The target is the small ribosomal subunit protein uS15 from bacteria, a compact helical protein that helps organize the ribosome by binding its RNA. The sequence used here may be one domain of it.

Target, uS15: MSITAERKQALIKEYATKEGDTGSPEVQVAVLSERIANLTEHFKGHKNDNHSRRGLLKLVSQRRRLLDYVKGVDHARYQALITRLGLRR

The binder is a nanobody, a single antibody domain of 117 residues that usually recognizes its target through three loops, CDR1, CDR2 and CDR3, carried on a framework.

Starting nanobody: EVQLVESGGGLVQPGGSLRLSCVGSGRIISRSVVGWYRQAPGQEPEFLARIYVDGDTDYADSVKGRFTISRDLAKSTVYLQMDYLKPEDTAVYYCNAKDTFRRLEAWGQGTQVTVSS

Backbone model:
């Protein structure tokens, strides 16, 4: 697991769009971003792990799709989300 | 069974140009959304561009105006034309093809691009 249950719960709480939200694009992108950051850090110490690189690329692709979805349905939500996560596209 | 192979990477001076190729086996290129990603050392991978089955394209803001994605279906190849290259573009570049209907996805092994000042 690239993220602990405790950390996942903290991200859900922080990024929920309403009470009880555990699955919105905001929550999903936040969880994906944490996993991406953890795997990116793993690579600094394990540069030859092509299996983990493939997994990292898949997570980045998944996050891009969710961001594109949010941008398409609500540009203001998209802007707020990328600002909160420190993403510039 | 399905394979993508990137090529065209190399060393280039700032301000220069380079064209990457992604060759796919079988019909993966014609049936897939094909995209380019890159990863610089110590950084998260980032999305660059994609071309849809109908030929529409989409670009990350960071490369819009400098990078152009295109394809030649007869050669089963997708290209990434990179112009006005900067040292910040130094990375390993990967292509990806995803056929949602057949639930198939392939990644290439990557090609190194180095922009030295």
């Amino acid at each position: 697991m690239s993220i602990t249950a405790e950390r996942k719960q903290a991200l859900i709480k922080e990024y929920a769009t309403k009470e009880g939200d555990t699955g919105s694009p905001e929550v999903q992108v936040a969880v994906l971003s944490e996993r991406i950051a953890n795997l990116t850090e793993h690579f600094k110490g394990h540069k030859n792990d092509n299996h983990s690189r493939r997994g990292l690329l898949k997570l980045v692709s998944q996050r891009r799709r969710l961001l594109d979805y949010v941008k398409g349905v609500d540009h203001a939500r998209y802007q707020a989300l990328i600002t909160r996560l420190g993403l510039r596209r | 069974e399905v394979q993508l192979v990137e090529s065209g990477g190399g060393l280039v001076q700032p301000g220069g140009s380079l064209r990457l190729s992604c060759v796919g086996s079988g019909r993966i290129i014609s049936r897939s959304v094909v995209g380019w990603y890159r990863q610089a050392p110590g950084q998260e991978p980032e999305f660059l561009a994609r071309i849809y089955v109908d030929g529409d394209t989409d670009y990350a803001d960071s490369v819009k105006g400098r990078f152009t994605i295109s394809r030649d279906l007869a050669k089963s190849t997708v290209y990434l034309q990179m112009d006005y290259l900067k040292p910040e573009d130094t990375a390993v570049y990967y292509c990806n093809a995803k056929d949602t209907f057949r639930r198939l996805e392939a990644w290439g092994q990557g090609t190194q691009v180095t922009v030295s000042s």

Residues are counted straight along each chain, so the nanobody numbers don't follow the usual antibody schemes. The site is mostly helical and strongly basic, as expected of an RNA-binding protein. Arg53, Lys58, Arg63, Arg64, Arg65 and Lys71 supply positive charge, with Arg88 and Arg89 in a loop nearby. Among them sit a few greasy or small residues, such as Leu56, Leu57, Val60 and Ser61, and one acid, Asp68. Every pose and every verdict below is a structure prediction model's estimate of how a sequence change affects the interface; none of it has been measured.

The starting nanobody, the first reference, has no pose the model trusts, so its contacts can't be read residue by residue.

The first candidate carries Y59K, in CDR2. With no reliable pose, there is no telling what Tyr59 touches on the target. The mutation swaps a large aromatic ring for a flexible, positively charged chain. Predicted binding is essentially unchanged, and the reference stays as it was. The pose remains unreliable too, so the contacts offer no explanation.

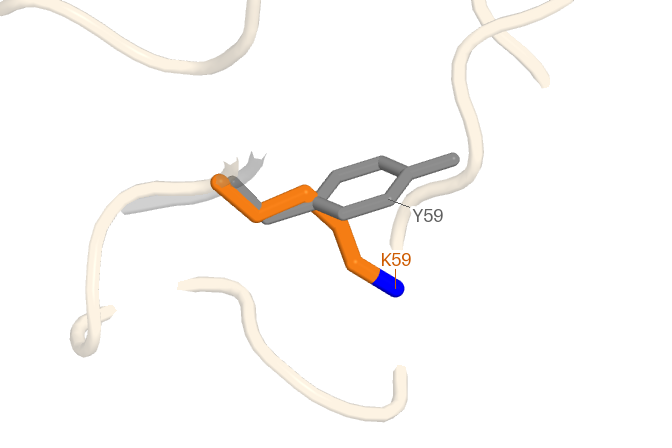
Close-up of Y59K, with the old side chain in gray, the new one in orange and the target in blue; no target residue is close enough to be drawn. These views use one predicted model apiece and draw its polar contacts as dashes; only those that persist from model to model count as bonds in the text.

Next comes Y59P/E105Q, which pairs a CDR2 change with one in CDR3. Again the contacts of the old residues are unknown. Proline stiffens the backbone at 59, while glutamine keeps roughly the size of Glu105 but gives up its negative charge. The candidate is predicted to bind more weakly, and the reference is kept. The new pose is no more trustworthy than the old, and because the mutations arrive together, the loss can't be assigned to either one.

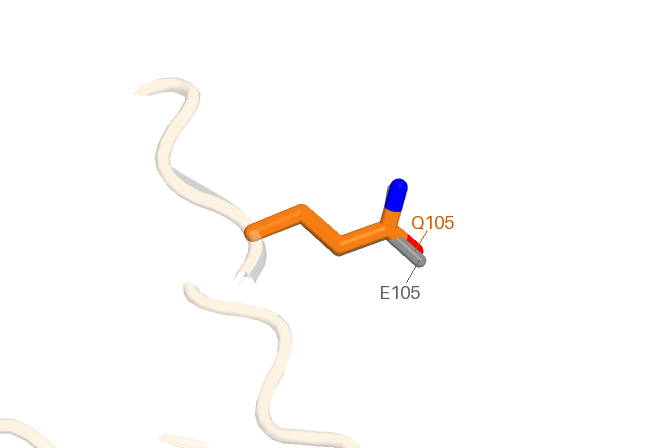
Close-up of E105Q, with the old binder laid onto the new pose; no target residue is close enough to be drawn.

R50K, also in CDR2, exchanges one positively charged side chain for another. What Arg50 does beforehand is unclear, again for want of a dependable pose. This candidate is predicted to bind more tightly and becomes the new reference, carrying Lys50 forward. Now a contact can be read: the binder's Lys50 forms a salt bridge with the target's Asp68. Opposite charges make that pairing sensible, but arginine could offer the same charge, so charge alone doesn't explain the gain.

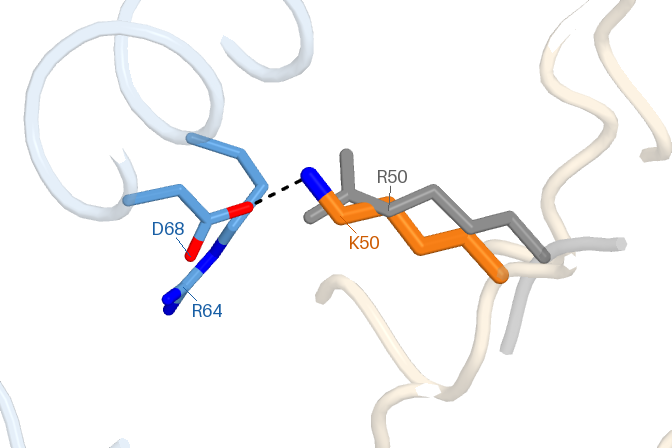
Close-up of R50K, with the target's Arg64 and Asp68 drawn.

Y52G lies close by in CDR2. In the reference, the binder's Tyr52 just grazes the target's Asp68. Glycine removes the whole side chain, ring and all. The result is a predicted gain, so Gly52 joins Lys50 in the reference. Gly52 itself has no lasting contact with the target, so the benefit isn't a new interaction; perhaps a bulky ring that was contributing little is better absent here.

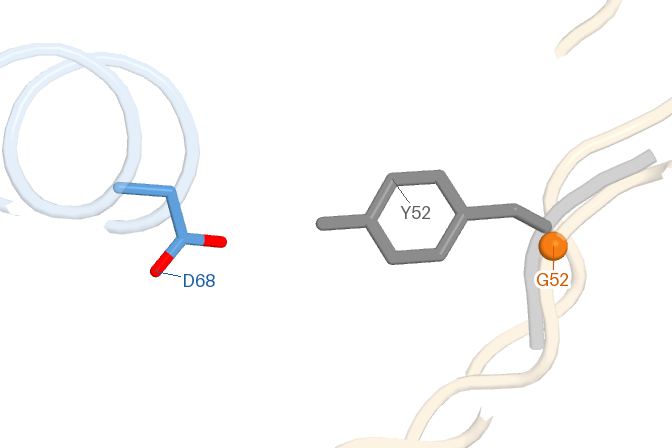
Close-up of Y52G, with the target's Asp68 drawn.

V33I moves to CDR1 and makes a greasy side chain slightly larger. Val33 has no lasting contact with the target. The mutation is expected to make no real difference, and the reference keeps Val33. Ile33 doesn't reach the target either. Elsewhere, the binder's Trp107 stops packing against the target's Arg54, a shift that doesn't seem to matter much by itself. A small greasy-for-greasy swap away from the target would be expected to do little.

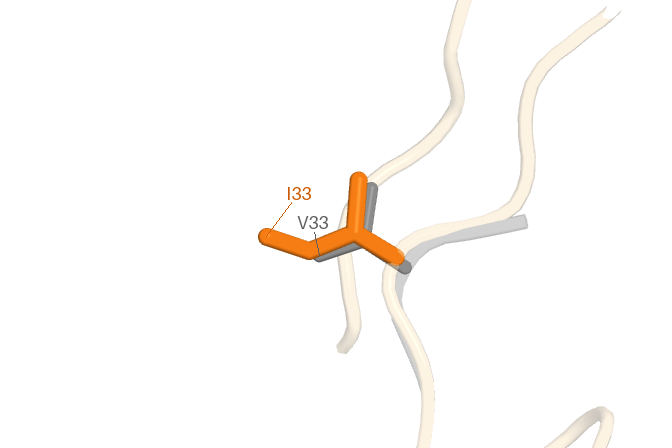
Close-up of V33I; no target residue is close enough to be drawn.

K50R puts arginine back at position 50, this time with Gly52 in place. The reference's Lys50 holds its salt bridge to the target's Asp68. The prediction is a tie, and lysine stays. Arg50 makes the same salt bridge and also packs against Asp68. Either positive side chain appears able to satisfy that acid in this setting.

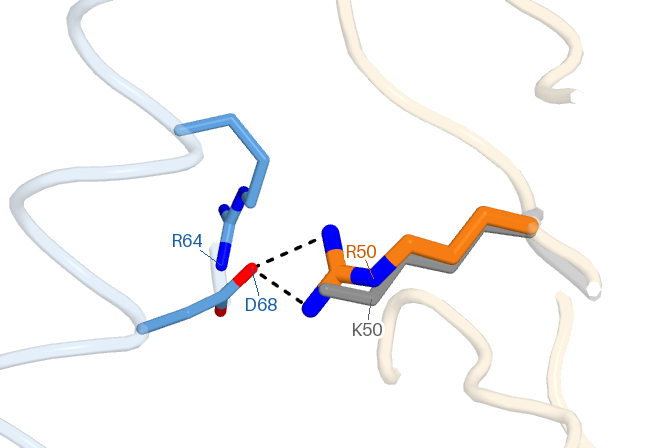
Close-up of K50R, with the target's Arg64 and Asp68 drawn.

K50P takes the same position in another direction, replacing the charged chain that pairs with the target's Asp68 with a short, rigid, uncharged one. It is expected to hurt, and the reference is unchanged. The salt bridge disappears and Pro50 finds no lasting contact of its own. There are compensations: the binder's Glu105 gains a hydrogen bond to the target's Ser61, the backbone of Gly108 gains one to Arg54, and the binder's Asp58 no longer sits near the like-charged Asp68. These don't appear to make up for the lost charge pairing.

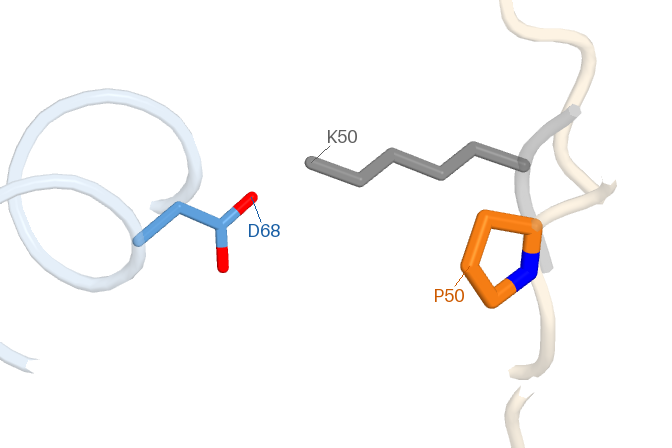
Close-up of K50P, with the target's Asp68 drawn.

E105W returns to CDR3. In the reference, Glu105 only lightly touches the target's Lys58 and Ser61. Tryptophan trades its negative charge for a broad aromatic surface. The candidate is predicted to bind more weakly and is not carried forward. Trp105 does pack against Lys58, but the binder's neighboring Trp107 loses its packing on the target's Arg54 and Ser61. Giving up an acid among so many basic residues is a plausible part of the cost.

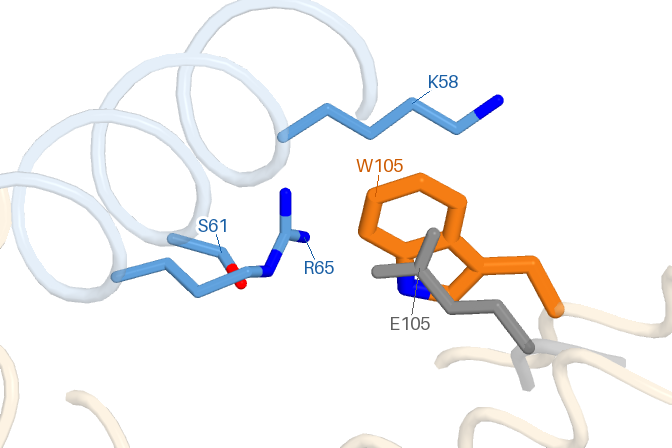
Close-up of E105W, with the target's Lys58, Ser61 and Arg65 drawn.

E105Y tests a smaller aromatic at the same spot, where Glu105 still has only its light touch on Lys58 and Ser61. This too is a predicted loss, leaving the reference in place. The whole pose shifts, and Tyr105 settles into no lasting contact with the target. As with tryptophan, a ring doesn't seem to replace the negative charge.

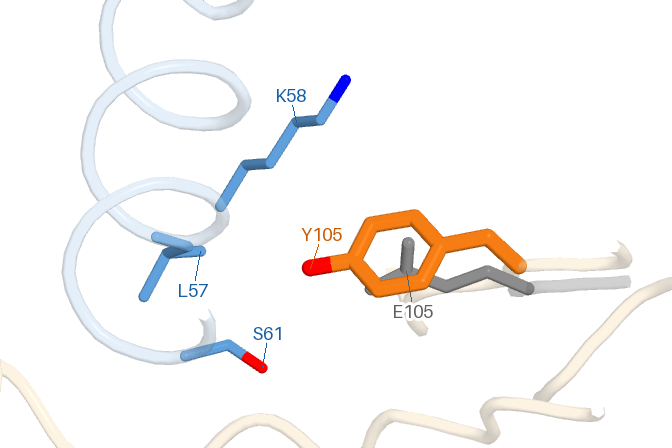
Close-up of E105Y, with the target's Leu57, Lys58 and Ser61 drawn.

D58P/E105T changes CDR2 and CDR3 at once. The binder's Asp58 sits near the target's Asp68, an uncomfortable meeting of like charges, while Glu105 brushes Lys58 and Ser61. Proline would remove the first charge and stiffen the loop; threonine would remove the second and shorten the side chain. Predicted binding falls sharply, and the reference stands. No reliable pose survives, so the contacts can't show how the damage arises. Losing the acid at 105 may contribute, but the pair doesn't separate its effect from that of the proline.

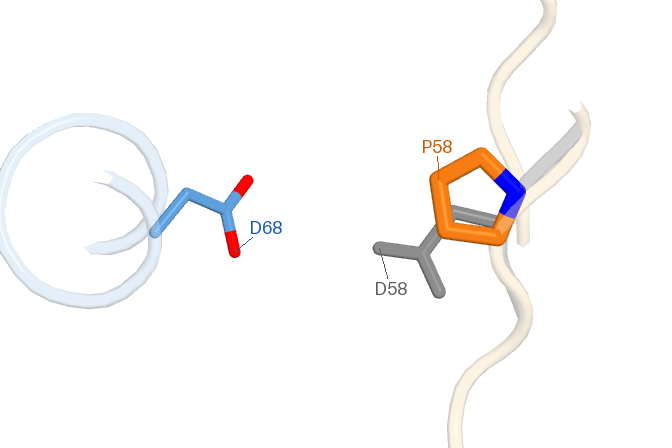
Close-up of D58P, with the variant laid onto the earlier design's pose and the target's Asp68 drawn.

K50F/K98R is another pair. Lys50 holds the salt bridge to the target's Asp68, whereas the binder's Lys98, in CDR3, packs on the target's Arg65 despite their matching positive charges. Phenylalanine has no charge to offer Asp68, and arginine keeps the positive charge facing Arg65. The candidate is expected to be much worse, and both lysines remain. The trusted pose is gone. Loss of the Asp68 pairing is a reasonable suspect, though the share owed to each mutation is unknown.

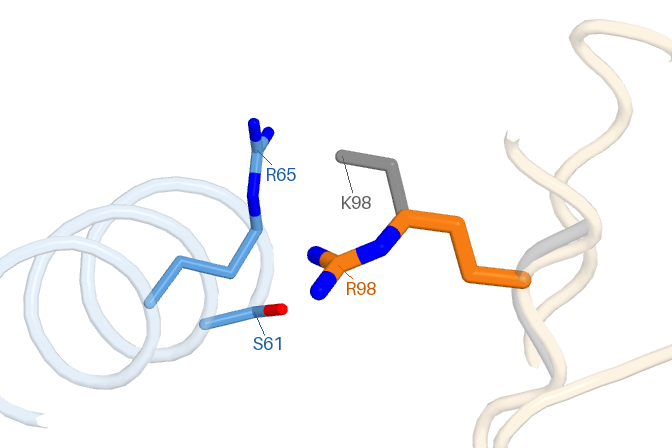
Close-up of K98R, with the variant laid onto the earlier design's pose and the target's Ser61 and Arg65 drawn.

N96L/K98Q works entirely within CDR3. Asn96 barely meets the target's Ser61, and Lys98 packs on Arg65 while sharing its charge. Leucine is greasy where asparagine is polar; glutamine is polar but neutral. The model sees no meaningful change, so the reference is retained. Leu96 still only skims Ser61, Gln98 lightly touches Ser61 and Arg65, and the binder's Tyr94 picks up a hydrogen bond to the target's Arg53. Relief from the charge clash may be offset by the weaker packing on Arg65.

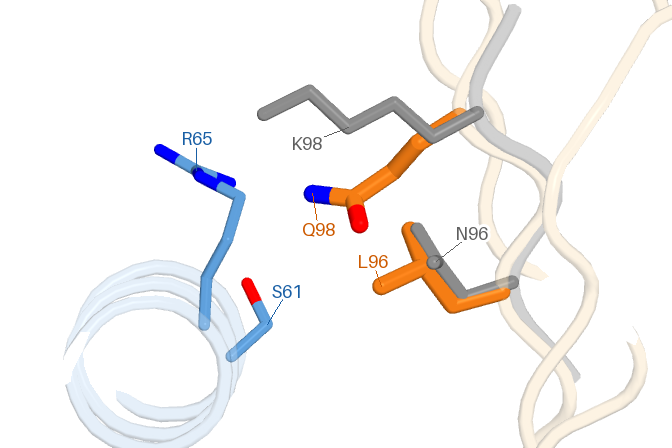
Close-up of K98Q and N96L, with the target's Ser61 and Arg65 drawn.

Y59F/K98W joins a subtle change to a drastic one. Tyr59, now seen in a readable pose, has no lasting contact with the target, and phenylalanine merely removes its hydroxyl group. Lys98 is still packed on the like-charged Arg65, and tryptophan replaces it with a large, neutral aromatic. The predicted gain is large, and both mutations enter the reference. Trp98 packs on Arg65, and the binder's Glu105 now makes a hydrogen bond to Ser61 and a salt bridge with Arg65. A flat aromatic surface suits an arginine without repelling it, which may favor Trp98. Phe59 makes no lasting contact, but its contribution isn't isolated.

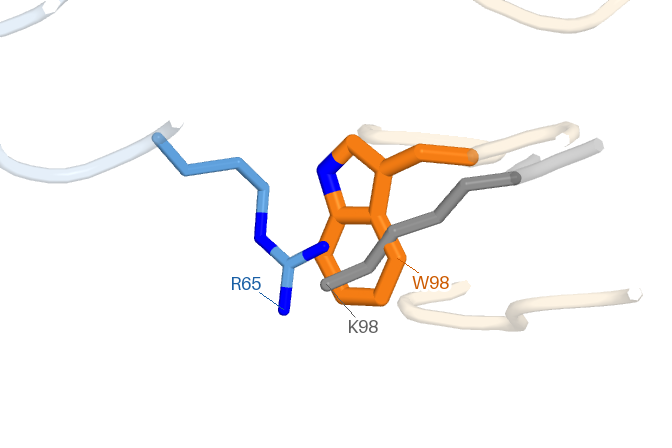
Close-up of K98W, with the target's Arg65 drawn.

D58Q comes back to the CDR2 acid that sits near the target's Asp68. Glutamine is neutral and can hydrogen bond. Predicted binding holds level, and Asp58 stays. Gln58 does form a hydrogen bond to Asp68, replacing a like-charge encounter with a friendlier contact. That it brings no visible benefit suggests the original repulsion is mild or well tolerated.

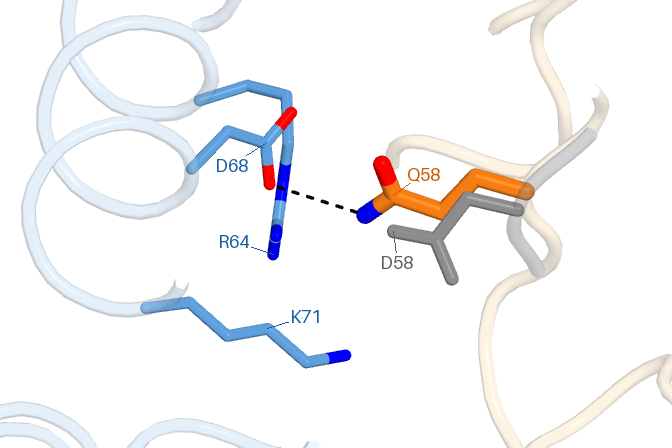
Close-up of D58Q, with the target's Arg64, Asp68 and Lys71 drawn.

E105R reverses the charge at a position that now does clear work: the reference's Glu105 hydrogen bonds to the target's Ser61 and forms a salt bridge with Arg65. Arginine would bring a long, positive side chain to that same basic patch. The outcome is a severe predicted loss, and Glu105 is kept. The model no longer finds a pose it trusts. Repulsion between the new arginine and the target's positive charges is the likely reason.

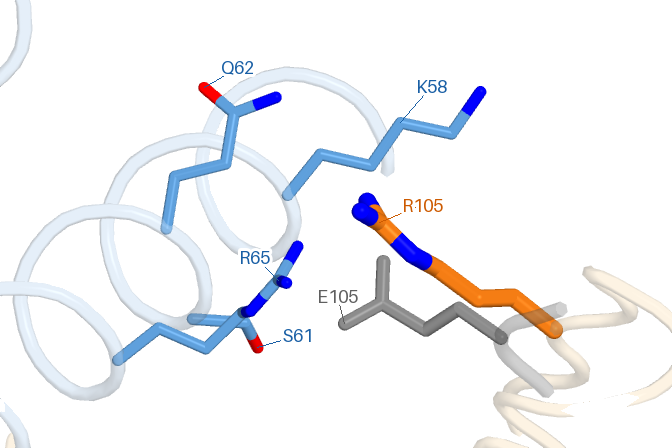
Close-up of E105R, with the target's Lys58, Ser61, Gln62 and Arg65 drawn.

D58T offers a smaller neutral side chain in place of the binder's Asp58, still close to the target's Asp68. Once more the prediction barely moves, and the reference is unaltered. Thr58 has no lasting contact with the target. As with glutamine, removing the like charge earns nothing noticeable, so this position seems tolerant of small or polar neutral residues.

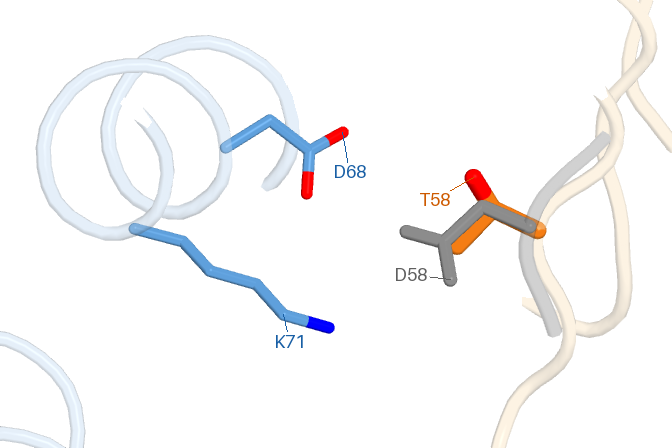
Close-up of D58T, with the target's Asp68 and Lys71 drawn.

F59I/N96L pairs a CDR2 mutation with one in CDR3. Phe59 has no lasting contact with the target, and Asn96 only skims Ser61. Isoleucine gives up the aromatic ring, and leucine gives up polarity. The candidate is predicted to bind more weakly, so Phe59 and Asn96 remain. Yet the recorded contacts look the same: Ile59 touches nothing lastingly, and Leu96 still skims Ser61. The contacts don't explain the loss, nor can it be pinned on one mutation.

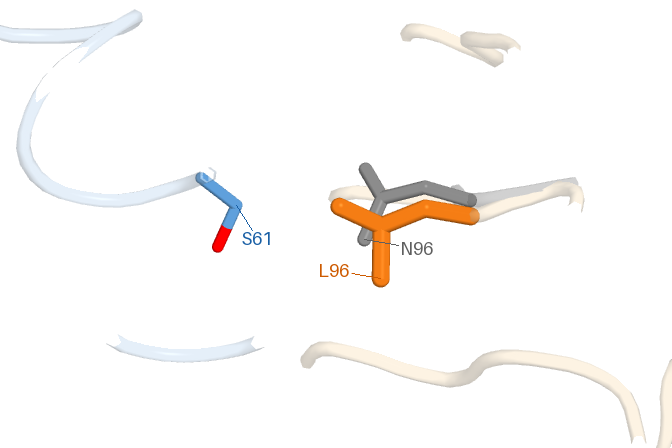
Close-up of N96L, with the target's Ser61 drawn.

The best design overall is therefore the reference carrying R50K, Y52G, Y59F and K98W. It is predicted to bind far more tightly than the starting nanobody, and its modelled pose is now a confident one.

Final nanobody: EVQLVESGGGLVQPGGSLRLSCVGSGRIISRSVVGWYRQAPGQEPEFLAKIGVDGDTDFADSVKGRFTISRDLAKSTVYLQMDYLKPEDTAVYYCNAWDTFRRLEAWGQGTQVTVSS

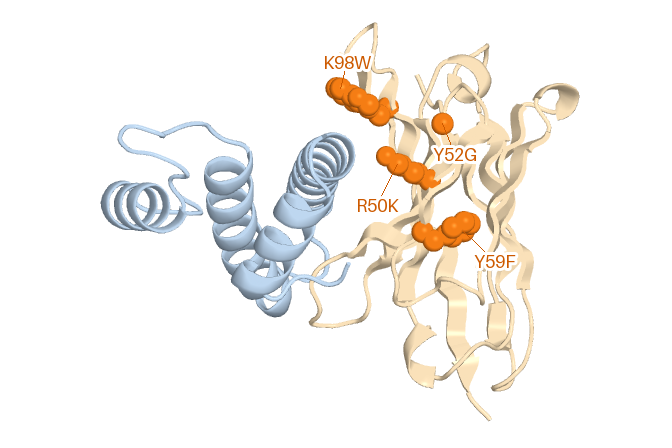
The whole final complex, with the target in pale blue, the binder in pale orange and the side chains that differ from the start shown as orange spheres.

What does this target want from a binder? Above all, the predictions favor acids facing its basic surface. At position 105, glutamate is the side chain to keep: tryptophan and tyrosine are each predicted to weaken binding, and arginine to do so severely. Glutamine and threonine also appear in losing candidates, though alongside other mutations. In the final model, framework acids play a similar part, with the binder's Glu44, Glu46 and Asp61 forming salt bridges to the target's Arg63, Arg88 and Arg89. Those three were never varied, so their importance is inferred from contacts alone.

The target's lone acid at this site, Asp68, calls for the opposite. Position 50 wants a positive side chain, with lysine and arginine predicted to be equivalent once Gly52 is present. Proline there is expected to hurt, and phenylalanine features in a much worse pair. Position 58, near the same acid, is more forgiving: aspartate, glutamine and threonine come out level.

Position 98 faces Arg65, and the predictions favor a large, neutral aromatic there, with the caution that tryptophan arrived together with Phe59. Simply removing the positive charge with glutamine, in a pair with N96L, brought no gain. At 52, glycine is favored over tyrosine. At 59, phenylalanine is the choice to keep, though no variant isolates its value.

The rest of the modelled interface is framework: Tyr37, Pro45, Tyr94 and Trp107 pack around the target's Leu56, Leu57, Val60 and Ser61, Phe47 packs on Arg64, and Gln39 hydrogen bonds to Arg53. These are sensible positions to preserve, although none was tested. The main things to avoid are a positive charge at 105, the loss of positive charge at 50, and the assumption that any new contact must improve binding: Trp105 gained one and was still predicted to be worse.